Client: My target is an ANR family transcriptional regulator from Vibrio. The site is a helical surface that mixes charged and hydrophobic side chains, and my binder is an antibody Fv.

The target sequence: MNTIQVNYLELAQKACESERESHWFQASEYWRAAFNVAATTANQNWAVCRAEYCRARAGMRLSVKREQNESF

The starting Fv: VH: QVQLVQSGAEVKKPGASVKVSCKASGYTFPDYFINWVRQAPGQGLEWMGWIFPLDGVTNYAQKVQGRVTMTADTSTSTAYMDLRSLRSDDTAVYYCARGGGEGGGGSFSSMHVWGQGTTVTVSS VL: DIVMTQTPLSLSVTPGQPASISCKSSQSLVDRFGINYLYWYLQKPGQPPQLLIYEASNRFSGVPDRFSGSGSGTDFTLKISRVEAEDVGIYYCMQDRLFLITFGQGTKVEIK

Folding the sequences together gives this model.
Amino acid sequence: MNTIQVNYLELAQKACESERESHWFQASEYWRAAFNVAATTANQNWAVCRAEYCRARAGMRLSVKREQNESF
Amino acid sequence: QVQLVQSGAEVKKPGASVKVSCKASGYTFPDYFINWVRQAPGQGLEWMGWIFPLDGVTNYAQKVQGRVTMTADTSTSTAYMDLRSLRSDDTAVYYCARGGGEGGGGSFSSMHVWGQGTTVTVSS
Amino acid sequence: DIVMTQTPLSLSVTPGQPASISCKSSQSLVDRFGINYLYWYLQKPGQPPQLLIYEASNRFSGVPDRFSGSGSGTDFTLKISRVEAEDVGIYYCMQDRLFLITFGQGTKVEIK
């Protein structure tokens, strides 16, 4: 594994932690950063989809707060 | 209260290196990406890359890939941009900028806090 | 890379008159949820850039309401309803759709 692969996993982990805490803007930022350092198309596609979802959910904060602790 | 304060102007010869510092205050430094943006005299803005200070992850613009190293020291809340093998077209003002969080612009690219700029002059 | 093209590159405006700046991207900047990753900055003479508009149409905190952004996808516009002396400077659009940031060339706005 090269340095790019390790960097992706670190940022993706922070994104997942942010999602679990319902910090949707923060999660979106980590996913967008993870996209940039992803080495595979699968990781790129996942990261961009999660980033867009988290960004949209941050815009819906009032309605989303009622669904705390959901898995993604 | 959020501030980015940069090191002073530098004059360099072609082939040398320059290291610009960016000291942050008023926020939790490791949690926010720092962007580096430069501006040649009479020219537009050019993004150079970002660093995430918490774990040191970087992403560089292709034009400067291989010549730039961005680092951060979380103990001093200071980001650094080191540009090597300087050329005359590297003459520019170099800015650090932080995005994220406050004021409704959540993206790390919502760069609403900027350093004052560091002038780097490369002349023979 | 996504190329950002601004027109005009220079604009002389009579005080109190409107101004309009166009920004076109070489690729779409809108995501599947309708978020446009397009930003406007103003760089006043001798100052660092300052954020005006984020996500195509949202004014940043403290930005006067005479500034408005519009557009989606590839075509974006910044409008100043009544130009004031303090609005002089260079305006840049910027995109971060794929997290590789690029700026437009800039539009210089002057008072005549």

Consultant: The structures and the effect of every mutation are inferred from computer predictions, not measured. Residues are numbered sequentially along each chain, and each mutant is compared with the parent, meaning the best design so far.

Client: What does R to H at light-chain position 32, in CDR-L1, do?

Consultant: It comes out behind in the prediction. The arginine forms a salt bridge with target E52 and a hydrogen bond to the backbone of target C49. Histidine is shorter and mostly neutral, so it probably cannot do both jobs, though the mutant has no reliable pose to confirm this. The starting design remains the parent.

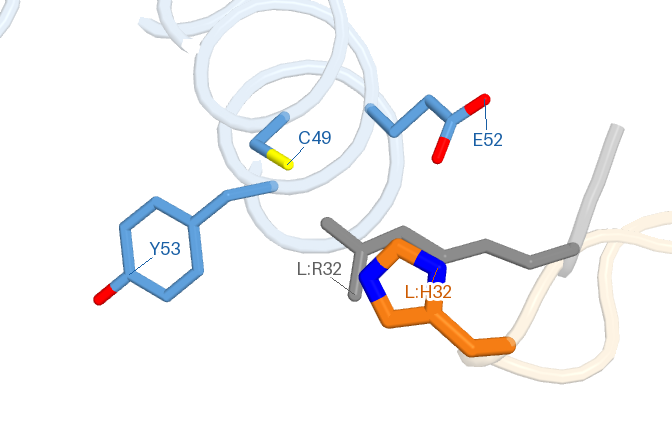
R to H at light-chain position 32, with the old side chain gray, the new one orange, and target C49, E52 and Y53 blue. Throughout, dashed lines are the polar contacts of just the one model drawn; a bond that most other predictions lack is treated as absent in the text.

Client: And D to L at light-chain position 96, in CDR-L3?

Consultant: Predicted affinity decreases. The aspartate holds target R32 through a salt bridge and a backbone hydrogen bond. The mutant's placement is uncertain, but leucine cannot pair with a charge, which is a plausible cost. The aspartate stays.

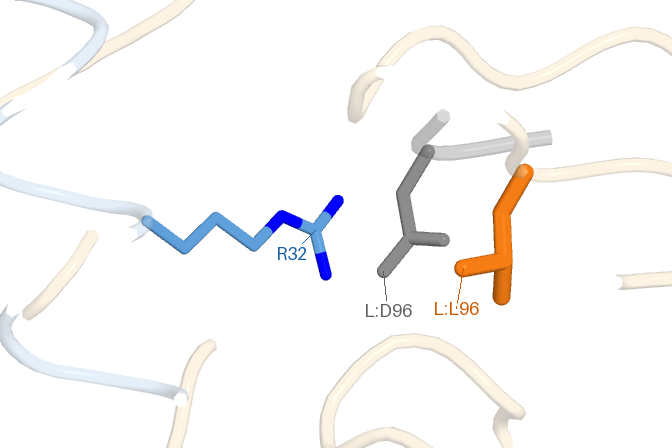
D to L at light-chain position 96, with target R32.

Client: What about D to F at heavy-chain position 55, in CDR-H2?

Consultant: The modelled interface improves greatly. The aspartate sits close to target E10, putting two negative charges together, whereas phenylalanine rests against target N7, E10 and L11. The pose shifts, and heavy-chain W50 loses contact with target A33. The gain likely reflects both relief of repulsion and added packing, although this mutant cannot separate them. It becomes the parent.

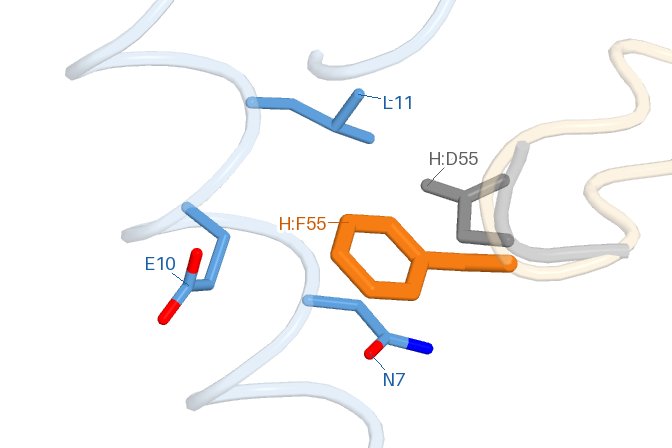
D to F at heavy-chain position 55, with target N7, E10 and L11 and the old binder overlaid on the new pose.

Client: How does F to D at heavy-chain position 33, in CDR-H1, fare?

Consultant: It is predicted to weaken binding. The ring lies against target E29, R32 and A33. Aspartate gains a salt bridge with that arginine but also sits near the like charge of the glutamate. Although the shifted pose adds contacts from CDR-H2, repulsion and the loss of the ring seem to outweigh them. Phenylalanine is kept.

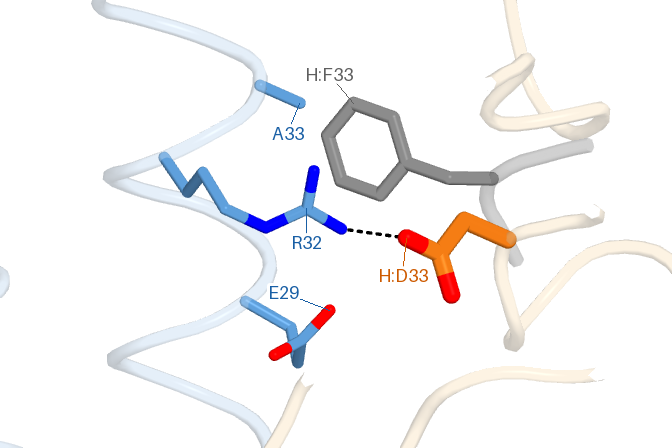
F to D at heavy-chain position 33, with target E29, R32 and A33.

Client: What happens with G to V at heavy-chain position 101, in CDR-H3?

Consultant: The modelled interface deteriorates. Glycine only grazes target F25, while valine packs against it, and the binder moves so that heavy-chain F33 meets target Y30 and heavy-chain W50 meets target A33. These gains don't explain the result; perhaps the loop needs glycine's flexibility. The parent is unchanged.

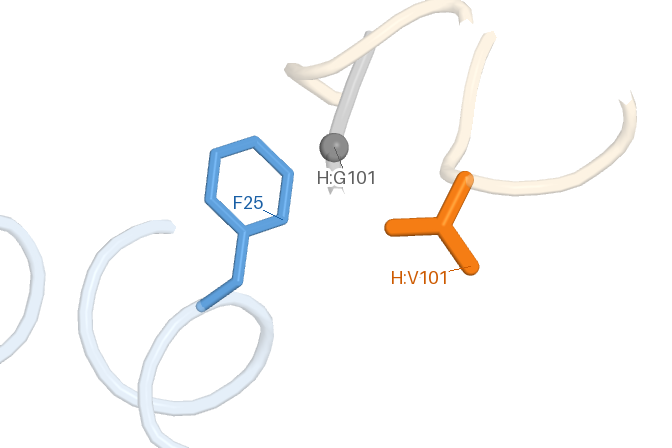
G to V at heavy-chain position 101, with target F25.

Client: And L to F at heavy-chain position 54, in CDR-H2?

Consultant: That mutation is expected to reduce affinity, so leucine stays. Both side chains lie against target K14, and the larger ring finds no new partner. A few contacts appear elsewhere, including heavy-chain F52 with the same lysine, leaving no clear cause for the decline.

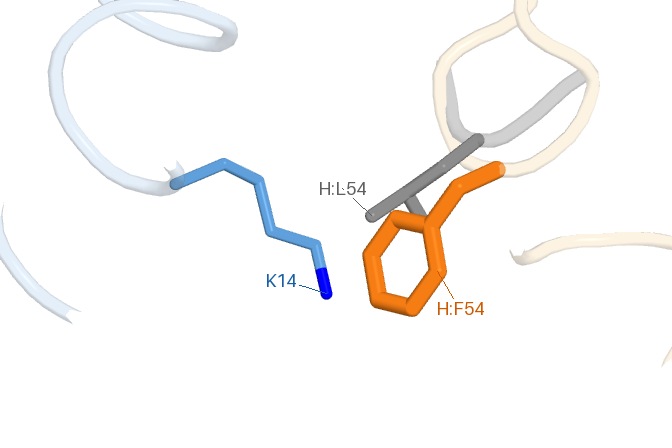
L to F at heavy-chain position 54, with target K14 and the old binder overlaid on the new pose.

Client: In the same loop, what about V to K at heavy-chain position 57?

Consultant: Predicted affinity decreases sharply. The valine makes a hydrophobic contact with target V37. Lysine is long, charged and costly to shield from water, so it probably suits this spot poorly, but the mutant cannot be placed with confidence. It is dropped.

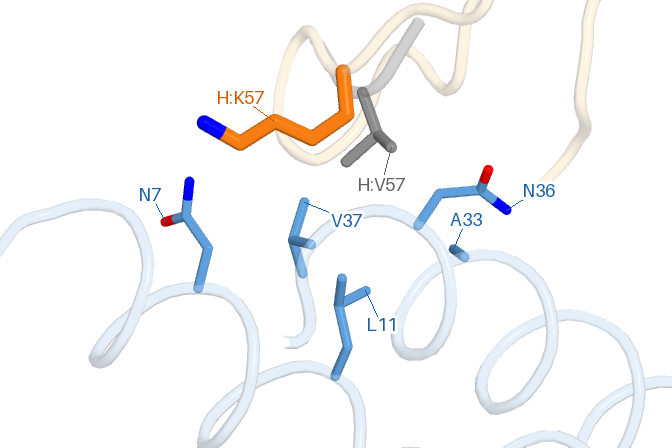
V to K at heavy-chain position 57, with the mutant overlaid on the parent's pose beside target N7, L11, A33, N36 and V37.

Client: What does F to W at heavy-chain position 33 do?

Consultant: It comes out far behind in the prediction. Phenylalanine touches target E29, R32 and A33; tryptophan keeps only the alanine and adds target Y30. Heavy-chain W50 and N59 gain contacts, but heavy-chain F52 loses target L11 and heavy-chain L54 loses target K14. The bigger ring may disturb its neighbours' packing. Taken with the aspartate mutant, this suggests a preference for a nonpolar group of phenylalanine's size, which the parent retains.

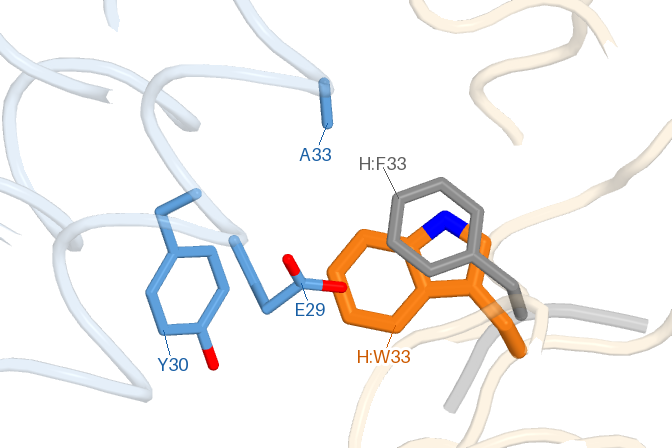
F to W at heavy-chain position 33, with target E29, Y30 and A33 and the old binder overlaid on the new pose.

Client: How about I to W at light-chain position 35, in CDR-L1?

Consultant: This is predicted to weaken binding. Isoleucine contacts target R55 and A56, while tryptophan contacts only the arginine. The pose changes and the heavy chain picks up contacts, yet the compact side chain apparently fits this stretch of helix better. Isoleucine is retained.

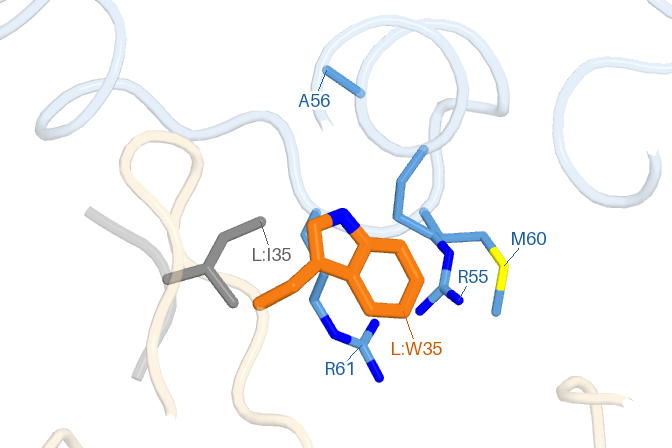
I to W at light-chain position 35, with target R55, A56, M60 and R61.

Client: And R to Y at light-chain position 97, in CDR-L3?

Consultant: Predicted affinity is about level. The salt bridge to target E52 becomes a hydrogen bond to the same residue, and a shift in pose adds packing from heavy-chain F33, W50 and N59. Together these may make up for the lost charge pair. With no clear gain, the parent keeps arginine.

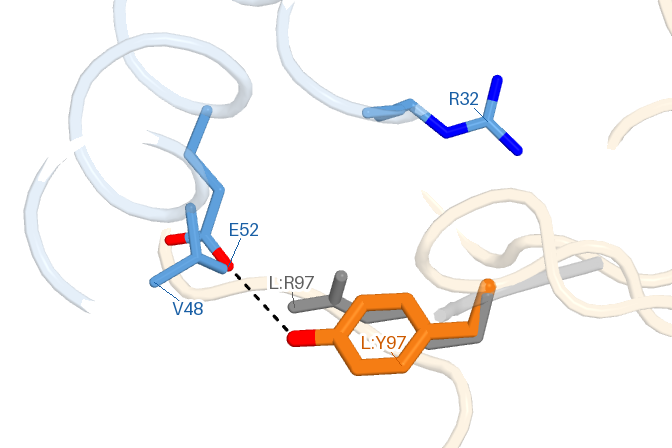
R to Y at light-chain position 97, with target R32, V48 and E52 and the old binder overlaid on the new pose.

Client: Next door, what about D to F at light-chain position 96?

Consultant: The modelled interface deteriorates badly. In this parent the aspartate only brushes target R32, and the repositioned mutant makes a backbone hydrogen bond to it, so the contacts don't account for the drop. Since leucine also falls behind here, I infer that hydrophobic side chains sit poorly near this arginine. The mutation is discarded.

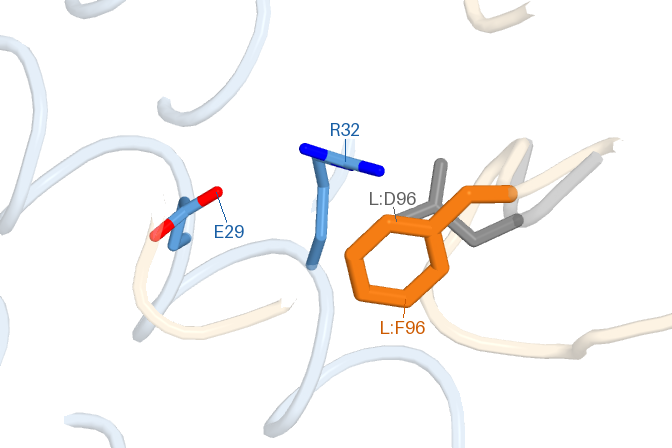
D to F at light-chain position 96, with target E29 and R32 and the old binder overlaid on the new pose.

Client: How does E to F at light-chain position 55, in CDR-L2, turn out?

Consultant: It is expected to reduce affinity. Glutamate forms a salt bridge with target R55, which phenylalanine hardly reaches. As the binder moves, light-chain I35 also loses that arginine. Light-chain D96 pairs with it instead, and heavy-chain Y32 engages target Q26, but these seem insufficient compensation. Glutamate stays.

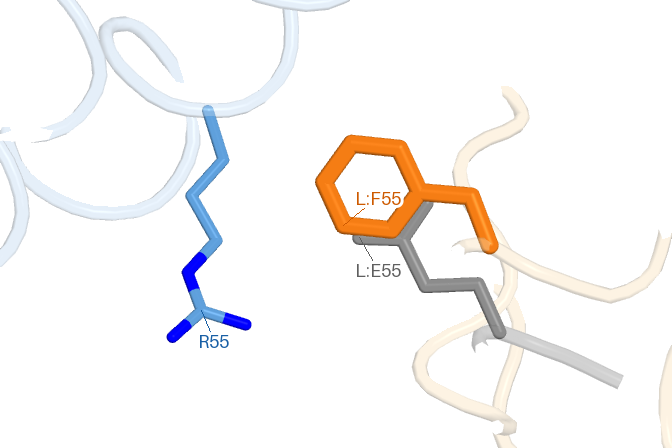
E to F at light-chain position 55, with target R55.

Client: What about R to I at light-chain position 97?

Consultant: This mutant comes out behind in the prediction and is set aside. The salt bridge with target E52 disappears, and isoleucine makes a backbone hydrogen bond to target R32 in an altered pose with new contacts at target N36 and Y30. Tyrosine still reaches the glutamate and holds level, so a polar link to it appears to matter more than positive charge itself.

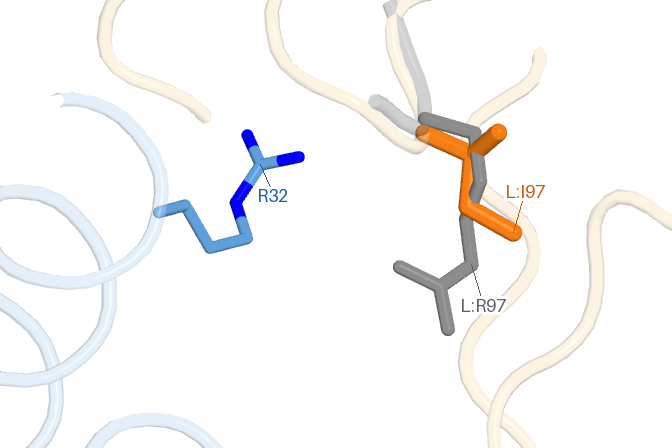
R to I at light-chain position 97, with target R32 and the old binder overlaid on the new pose.

Client: And Y to W at light-chain position 39, in CDR-L1?

Consultant: Predicted affinity decreases. Tyrosine hydrogen-bonds to target R55, whereas tryptophan merely leans on it as the pose shifts. Tyrosine's hydroxyl can accept a hydrogen bond from arginine and tryptophan has no equivalent group, which may explain the difference. The parent stands.

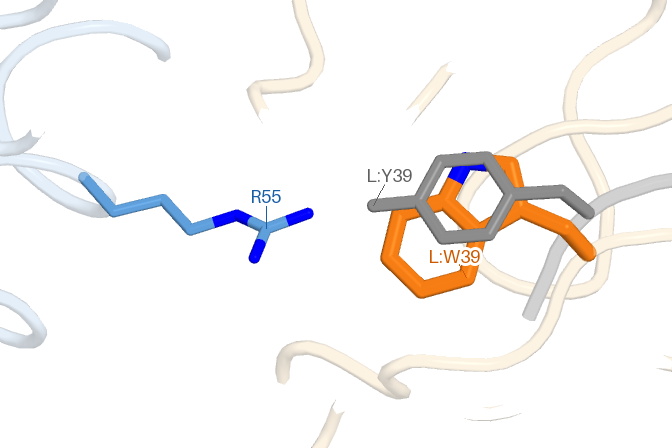
Y to W at light-chain position 39, with target R55.

Client: What does G to R at heavy-chain position 99, in CDR-H3, do?

Consultant: It is predicted to strengthen binding. Glycine has no consistent contact, while arginine reaches target E29 to form a salt bridge, despite lying near the positive target R32. The pose also adjusts: heavy-chain D31 gains a salt bridge with target K14 and a backbone hydrogen bond to target Y30, against which heavy-chain F33 now packs. These additions probably outweigh the repulsion. This mutant, still carrying heavy-chain F55, becomes the parent.

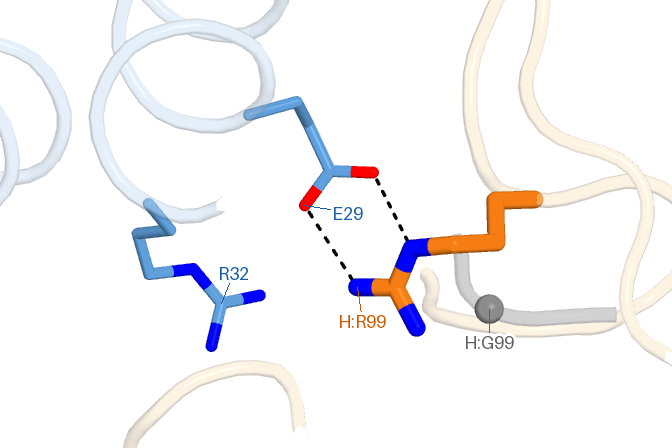
G to R at heavy-chain position 99, with target E29 and R32.

Client: How about F to W at heavy-chain position 52, in CDR-H2?

Consultant: The modelled interface deteriorates. Tryptophan keeps phenylalanine's contacts with target L11 and Y30 and adds target K14. However, heavy-chain D31 loses its bonds to target K14 and Y30, making a backbone hydrogen bond to target Q26 instead. The larger ring may compete with that aspartate for the lysine. Phenylalanine stays.

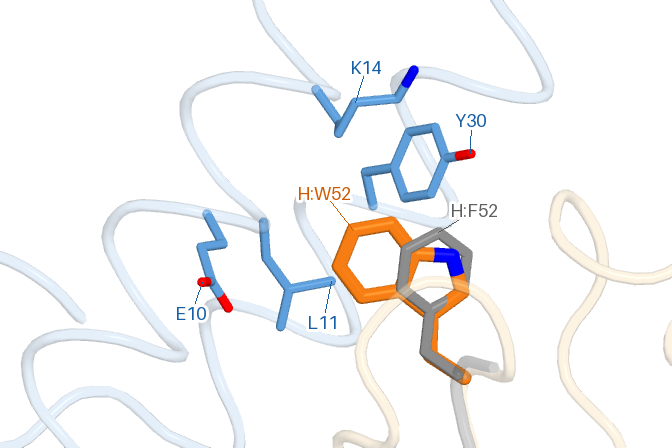
F to W at heavy-chain position 52, with target E10, L11, K14 and Y30.

Client: Which design is best overall?

Consultant: The one with two heavy-chain mutations, D to F at position 55 and G to R at position 99. It comes out far ahead of the starting design in the prediction, and its interface is modelled with confidence.

Its sequence: VH: QVQLVQSGAEVKKPGASVKVSCKASGYTFPDYFINWVRQAPGQGLEWMGWIFPLFGVTNYAQKVQGRVTMTADTSTSTAYMDLRSLRSDDTAVYYCARRGGEGGGGSFSSMHVWGQGTTVTVSS VL: DIVMTQTPLSLSVTPGQPASISCKSSQSLVDRFGINYLYWYLQKPGQPPQLLIYEASNRFSGVPDRFSGSGSGTDFTLKISRVEAEDVGIYYCMQDRLFLITFGQGTKVEIK

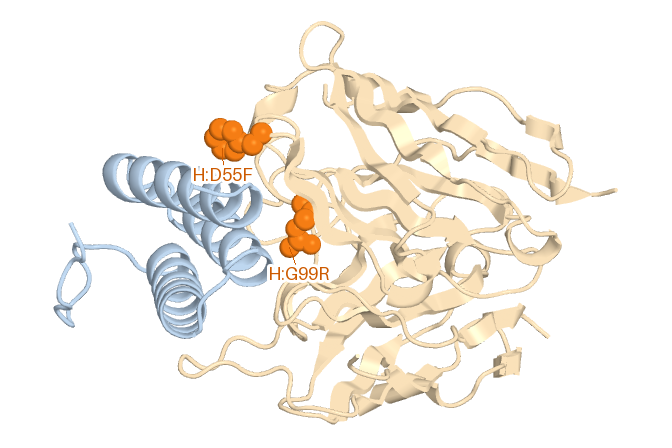
The final complex, with the target pale blue, the binder pale orange and the side chains that differ from the start as orange spheres.

Client: So what does this target want from a binder?

Consultant: On the heavy chain, the predictions favor nonpolar packing: F55 against target E10, F52 against target L11 and Y30, F33 against target E29, Y30 and A33, and the aliphatic L54 and V57 alongside. Charge pairs accompany this patch, with heavy-chain R99 meeting target E29 and heavy-chain D31 meeting target K14.

On the light chain, they favor polar partners for the target's charges. Target E52 takes light-chain R32 and R97, with tyrosine about as good at the latter position. Target R32 takes light-chain D96, and target R55 prefers light-chain E55, with light-chain I35 and Y39 left as they are.

They disfavor acids next to target E10 or E29, hydrophobic replacements for the light chain's salt bridges, lysine at heavy-chain position 57 and valine at heavy-chain position 101. Bulk alone is no help either, since every tryptophan substitution tried falls behind. The predicted gains come from replacing a like-charge neighbour with a ring that packs, and from giving a target acid a positive partner.